Q: The target is thymidylate kinase from an unclassified Candidatus Bathyarchaeota: MFIVFDGLDGSGKSTQAELLCSHLDELNNSYVLRTHPSDDNYFGRNSREYLLKQGKVAHVFASLFYLLDVIRSILLYHGKPVDYVIFVRYLMGTAYLPESLYMIGYRFFRWFVPKSQYMFFIDTSPAEAHQRIESNRQEKEMFESLEKLEKIHKKLTRIAGRPEWIVLDGDQPEEHIFEEVKQALSL

The starting design is a 64-residue minibinder: MSPAERATRQVVEGYPRSASRRARRRLREAFEAGDPARIAEILFLEALKDPAAREYFLGFEPRQ

Backbone model:
């Protein structure tokens, strides 16, 4: 089963994936978990590095390395004989492309890569996501201003209007969000 | 040239001689045209069909 958690930085998408992995451990189900950008390869490390820099050119090329990192995960893990394949950050990473290009990038990426019946968008408000990022001070996470989170969120909401996305209210407590995830997966 | 553009150049220039010569040419043309989406497309499609391209893509690390 291929499962995706996507959303803003600070939305709780990684927390939901971790909760799912813990639940699958209790059920003795096998899984692989990939979080993008990844730290274990040049494409993921390079994408993460350039997203921390200013400039539209840097973000465009960071999106290339993000795409290459996700493609690498697909080649390595898609179709493996495990019960679950779980990706954190997938097609919505294209929202970092400029306003004129991001939907083209989304449609292009979606054309090439496997789709999941269980693609979750953790729809956390930009204000809540921003507060969570500042409160948690994660060294490996991308830092985003509230203004940038608002711009990305508009793009994500437009993408999530497509029927392939299961939209969850990310402003809820994590446990309530996870109950909705389990219900959608019939767990 | 930005650091991201230099990194992209390393990916394109390092593409193995044991893989398709047409793919190497297309990668260089896409880089020179400033077309990163095309670079990603070529790398992905070649990795699906060519074991040398797949090994390169999956294990890429710059030498410097």
């Amino acid at each position: 089963m291929f499962i995706v958690f996507d959303g803003l930085d600070g939305s709780g998408k990684s927390t939901q994936a971790e909760l799912l992995c813990s639940h699958l451990d209790e059920l003795n189900n096998s899984y692989v978990l990939r979080t993008h950008p990844s730290d274990d390869n040049y494409f993921g490390r390079n994408s993460r590095e350039y997203l921390l820099k200013q400039g539209k050119v840097a973000h465009v090329f960071a999106s290339l390395f993000y795409l290459l990192d996700v493609i690498r995960s697909i080649l390595l893990y898609h179709g493996k004989p495990v019960d679950y394949v779980i990706f954190v950050r997938y097609l919505m990473g294209t929202a970092y492309l400029p306003e004129s290009l991001y939907m083209i990038g989304y449609r292009f990426f979606r054309w090439f890569v496997p789709k999941s019946q269980y693609m979750f968008f953790i729809d956390t408000s930009p204000a809540e996501a921003h507060q969570r990022i500042e409160s948690n001070r994660q060294e490996k996470e991308m830092f985003e201003s509230l203004e940038k989170l608002e711009k990305i969120h508009k793009k994500l909401t437009r993408i999530a209007g497509r029927p392939e996305w299961i939209v969850l209210d990310g402003d809820q407590p994590e446990e309530h969000i996870f109950e909705e995830v389990k219900q959608a997966l019939s767990l | 040239m930005s650091p991201a553009e230099r990194a992209t150049r390393q990916v394109v220039e390092g593409y193995p001689r044991s893989a398709s010569r047409r793919a190497r040419r297309r990668l260089r043309e896409a880089f020179e045209a400033g077309d990163p989406a095309r670079i990603a497309e070529i790398l992905f499609l070649e990795a699906l069909k060519d074991p040398a391209a797949r090994e390169y893509f999956l294990g890429f690390e710059p030498r410097q």

What is the site like?

A: It is mostly helical and hydrophobic, with target residues such as Y42, F43, F61, L64, L68, I71, L75 and F112, alongside the positively charged R45 and R72. The structures, and whether each change helps or hurts binding, are computed predictions with no experimental confirmation. Each mutant is compared with the baseline, the best design so far.

Q: What does F57K+F60L do to the binder?

A: Binder F57, in helix 4, contacts target F43, L68, I71, R72 and L75, while loop residue F60 touches target Y42 and F43. Predicted affinity falls sharply, and the mutant has no reliable pose. Putting a charged lysine among hydrophobic side chains may be costly, though this pair cannot apportion the blame.

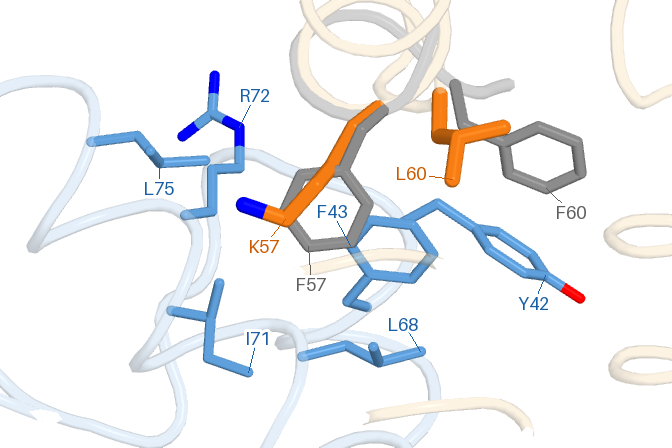
F57K+F60L laid onto the earlier pose, with old side chains gray, new ones orange, and target Y42, F43, L68, I71, R72 and L75 blue. These views use one predicted model apiece and draw its polar contacts as dashes; only those that persist from model to model count as bonds in the text.

Q: What about A7R, in helix 1?

A: The alanine rests against target Y42 and F65. The predicted loss is large, with no trustworthy placement of the binder. A long, charged arginine probably fits poorly where a methyl group meets aromatic rings.

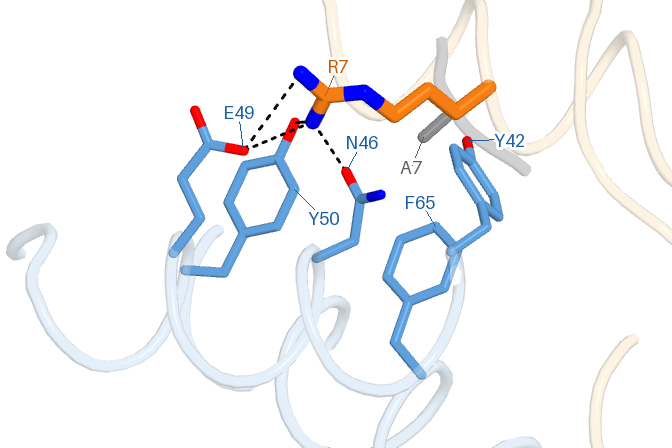
A7R with target Y42, N46, E49, Y50 and F65.

Q: And F60L alone?

A: This replaces the ring lying against target Y42 and F43. Predicted affinity falls, and the pose is uncertain. Leucine may be a poor substitute for ring-to-ring packing. The loss is smaller than with F57K+F60L, suggesting that the lysine adds harm of its own.

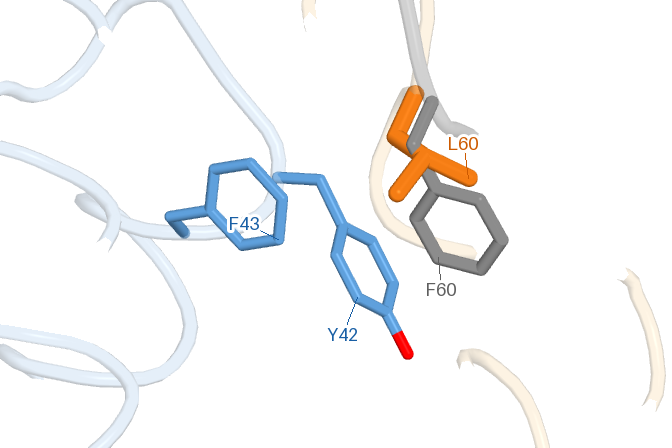
F60L with target Y42 and F43.

Q: How does P36Q+P62R fare?

A: Binder P36, in helix 3, touches target V60 and L64, and loop residue P62 touches target Y42. The pair is predicted to destabilize the complex, and no dependable pose emerges. Both replacements trade a rigid, nonpolar ring for a flexible, polar chain, so either could be responsible.

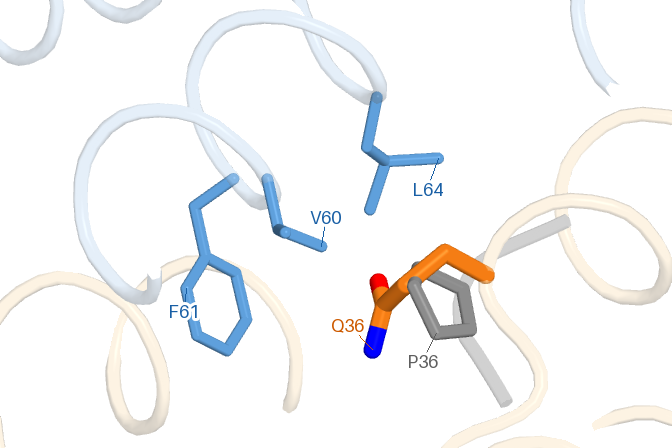
P36Q with target V60, F61 and L64.

Q: What happens with L58F, in helix 4?

A: The leucine contacts target R72, L75 and L76, and its backbone hydrogen-bonds to R72. The result is a predicted loss. The new contacts cannot be placed reliably, but the ring may be too bulky here.

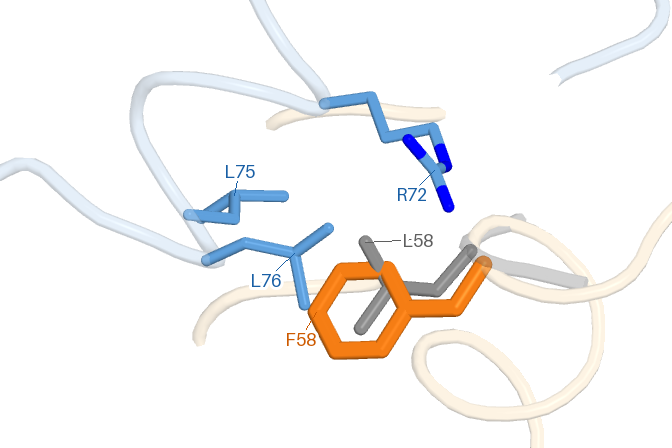
L58F with target R72, L75 and L76.

Q: And V11L, in helix 1?

A: The valine only grazes target F43 and F65. Predicted affinity rises greatly, and this mutant becomes the baseline. Leucine packs against target F43, probably because its extra reach closes a hydrophobic gap. The gain comes even though binder P3 leaves target Y50, binder F60 leaves target Y42, and binder L58 loses its hydrogen bond.

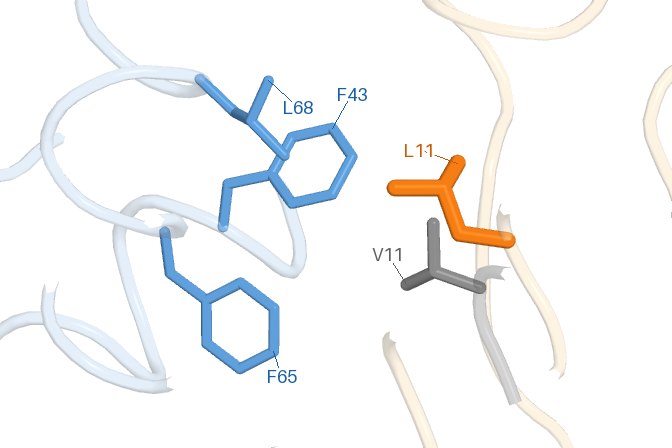
V11L with target F43, F65 and L68.

Q: With V11L carried forward, what does L48F do?

A: Binder L48, in helix 3, sits against target L75. The replacement is predicted to destabilize the complex strongly. Phenylalanine still touches L75, but binder E41 loses target F112. The larger ring may shift the helix, although these small contact changes hardly explain so large a loss.

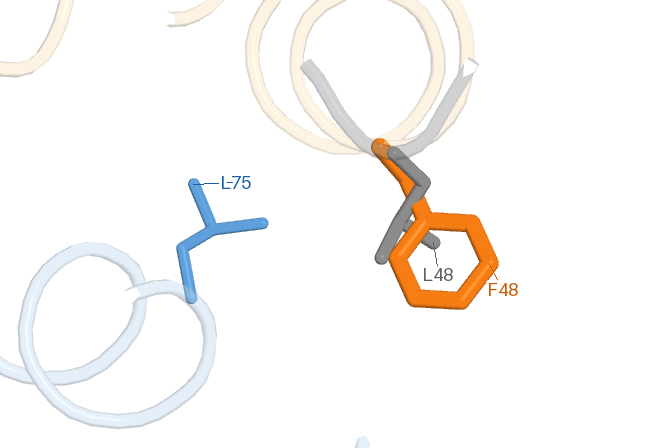
L48F with target L75.

Q: What about R38K, in the same helix?

A: The arginine makes only glancing contact with target F108. Predicted affinity is essentially unchanged, so the baseline keeps R38. Lysine is just as marginal a partner, while binder F60 regains target Y42. Swapping one positive side chain for another at the rim seems to matter little.

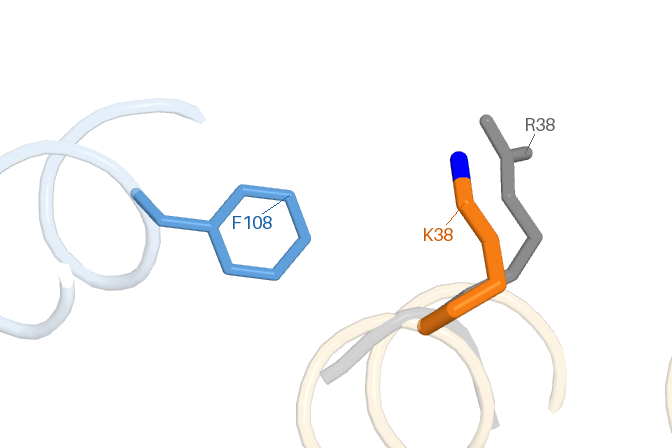
R38K with target F108.

Q: How does A7F compare?

A: In this baseline, the alanine touches target Y42. Predicted affinity falls steeply. Phenylalanine touches the same residue, so the contacts offer no explanation. Taken with A7R, the result suggests there is little room here, whether the larger side chain is charged or hydrophobic.

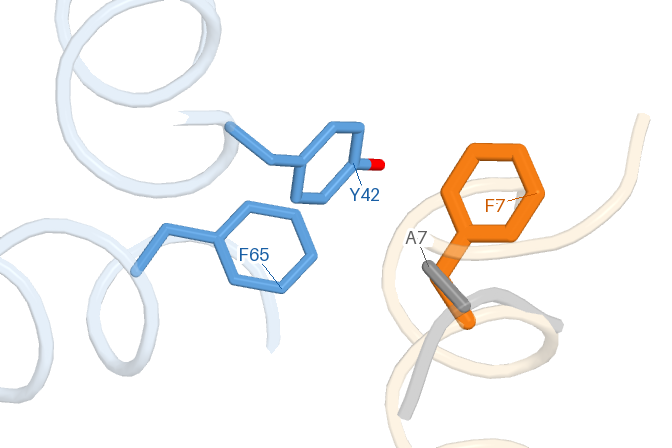
A7F with target Y42 and F65.

Q: What does L58F do now that V11L is present?

A: Here the leucine contacts target L75 and L76. The predicted loss is large. The ring keeps both and adds target R72, while binder P36 reaches target F61 and binder F60 reaches target Y42. However, binder A47 loses its packing against target L75, and binder R54 loses its hydrogen bond to that residue's backbone. The extra bulk may pry these neighbors away.

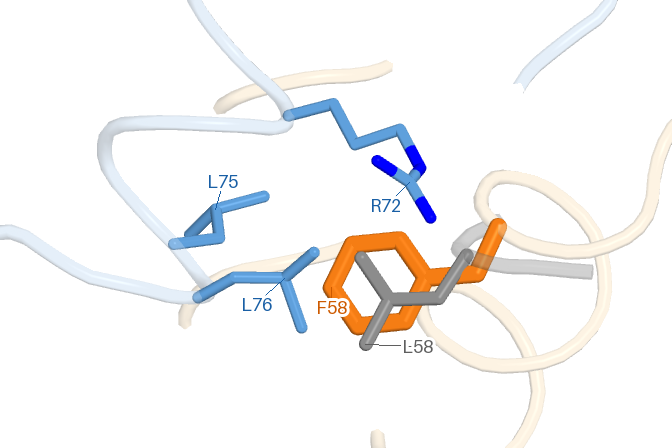
L58F in the V11L background, with target R72, L75 and L76.

Q: And T8Y+L58W?

A: Binder T8, in helix 1, meets target F61 and L64, while binder L58 meets target L75 and L76. Predicted affinity falls far below the baseline, leaving no credible pose. Both new side chains are much larger, so crowding is plausible, but their effects cannot be separated.

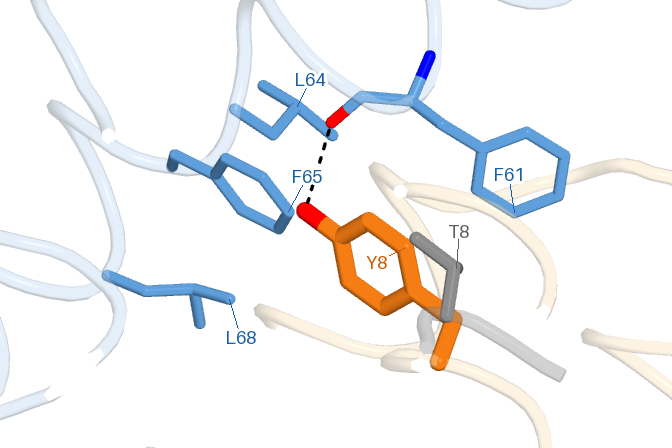
T8Y with target F61, L64, F65 and L68.

Q: What comes of E41F+E61L?

A: Binder E41, in helix 3, lies against target F108 and F112, and loop residue E61 forms a salt bridge with target R45. Together the replacements bring a large predicted loss, and the binding geometry is unresolved. Leucine cannot form that salt bridge, and phenylalanine might crowd the target's rings. Either or both could contribute.

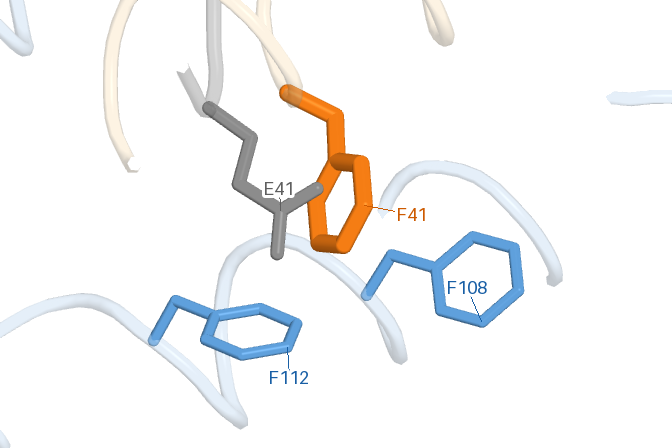
E41F with target F108 and F112.

Q: What about L58G?

A: This removes the side chain touching target L75 and L76. It is predicted to destabilize the complex greatly. Glycine makes a backbone hydrogen bond to target R72, and binder F60 regains target Y42, but the leucine's packing is gone. Binder R54 also loses its hydrogen bond, and binder E41 loses target F112. Since both larger and smaller residues fare worse, leucine's size and shape seem to suit this spot.

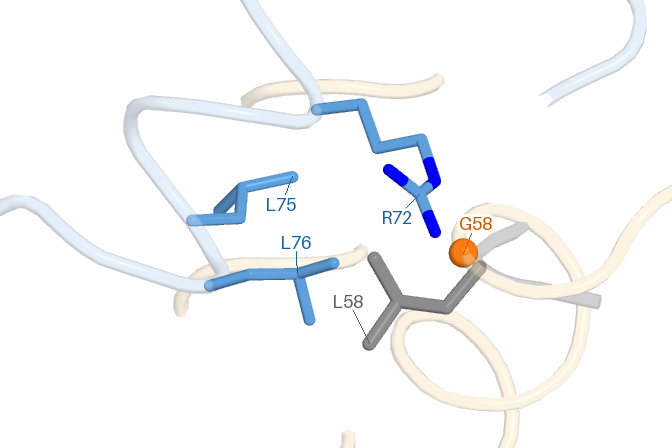
L58G with target R72, L75 and L76.

Q: How does A4E, in helix 1, turn out?

A: The alanine contacts target F61 and F65. Predicted affinity holds about level, and the baseline stays. Glutamate keeps those contacts and adds target A62, and binder F60 again reaches target Y42. The new negative charge lies near target E49, however, so repulsion may cancel the added packing.

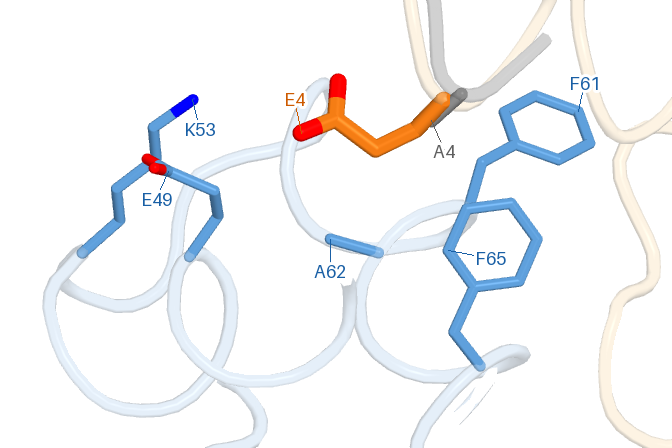
A4E with target E49, K53, F61, A62 and F65.

Q: And A37G+F57L?

A: Binder A37, in helix 3, touches target F108, and binder F57 touches target F43, L68, I71, R72 and L75. The pair gives a predicted gain and joins V11L in the baseline. Glycine only brushes target L67, F108 and F112, and leucine keeps just target F43. Elsewhere, binder F44 gains target V113 and binder F60 gains target Y42. Smaller residues may let the binder settle more closely, but neither replacement can be credited alone.

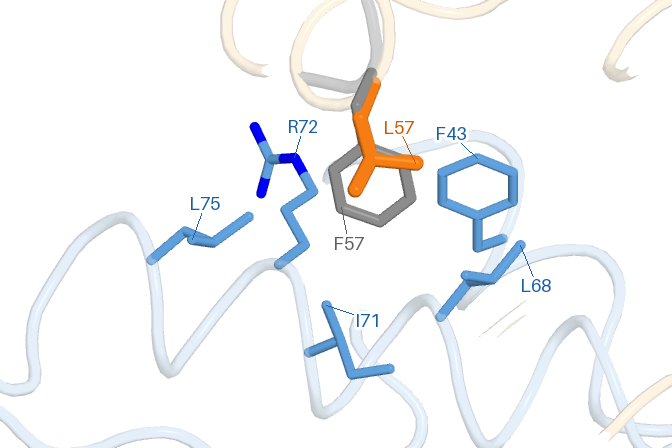
F57L with target F43, L68, I71, R72 and L75.

Q: From that baseline, what does F60M do?

A: The phenylalanine lies against target Y42 and F43. Predicted affinity falls sharply. Methionine keeps both partners, but binder A7 and P62 lose target Y42, and the salt bridge from binder E61 to target R45 breaks. Binder P3, A4 and A7 now touch target Y50. As with F60L, a nonaromatic side chain does worse, suggesting that the ring helps hold the loop in position.

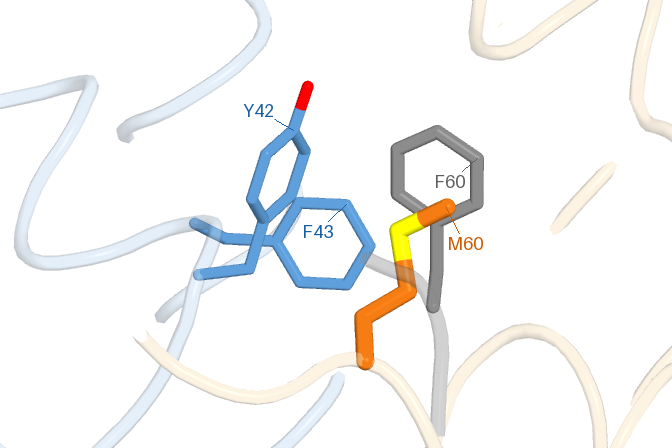
F60M with target Y42 and F43.

Q: What about F44D, in helix 3?

A: The phenylalanine nestles among target I71, I74, L75, F112 and V113. A large predicted loss follows. Aspartate retains only I71 and F112, and binder L48 loses target L75. The likely cost is burying a charge while leaving a hydrophobic pocket underfilled.

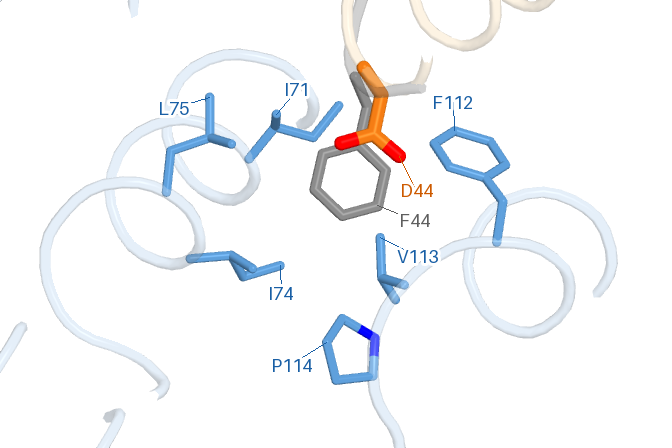
F44D with target I71, I74, L75, F112, V113 and P114.

Q: Which design is best overall?

A: It is V11L+A37G+F57L, which has a confidently modelled interface and a large predicted gain over the start: MSPAERATRQLVEGYPRSASRRARRRLREAFEAGDPGRIAEILFLEALKDPAAREYLLGFEPRQ

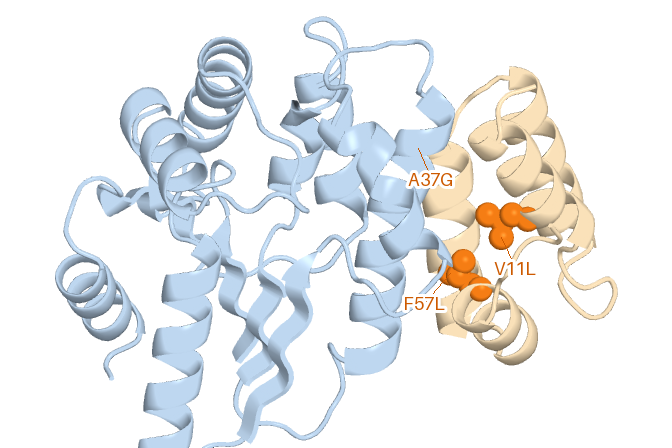
The whole final complex, with the target pale blue, the binder pale orange and the replacements V11L+A37G+F57L as orange spheres.

Q: What does this target want from a binder?

A: The predictions favor hydrophobic side chains of closely matched size. On the binder, that means leucine at 11 to reach target F43, phenylalanine at 44 for the pocket around target I71 and F112, leucines at 48 and 58 against target L75, and phenylalanine at 60 beside target Y42 and F43. Binder position 7 does best small, and G37 with L57 is favored as a pair.

The best model also keeps binder T8 and P36 against target L64, and binder E41 against target F108, W111 and F112. Its polar links run from binder R54 to the backbone of target L75 and from binder E61 to target R45, though no mutant isolates their value.

The predictions argue against charges in the hydrophobic patches facing binder positions 7, 44 and probably 57, extra bulk at 7, 48 or 58, and removing the side chain at 58 or the ring at 60.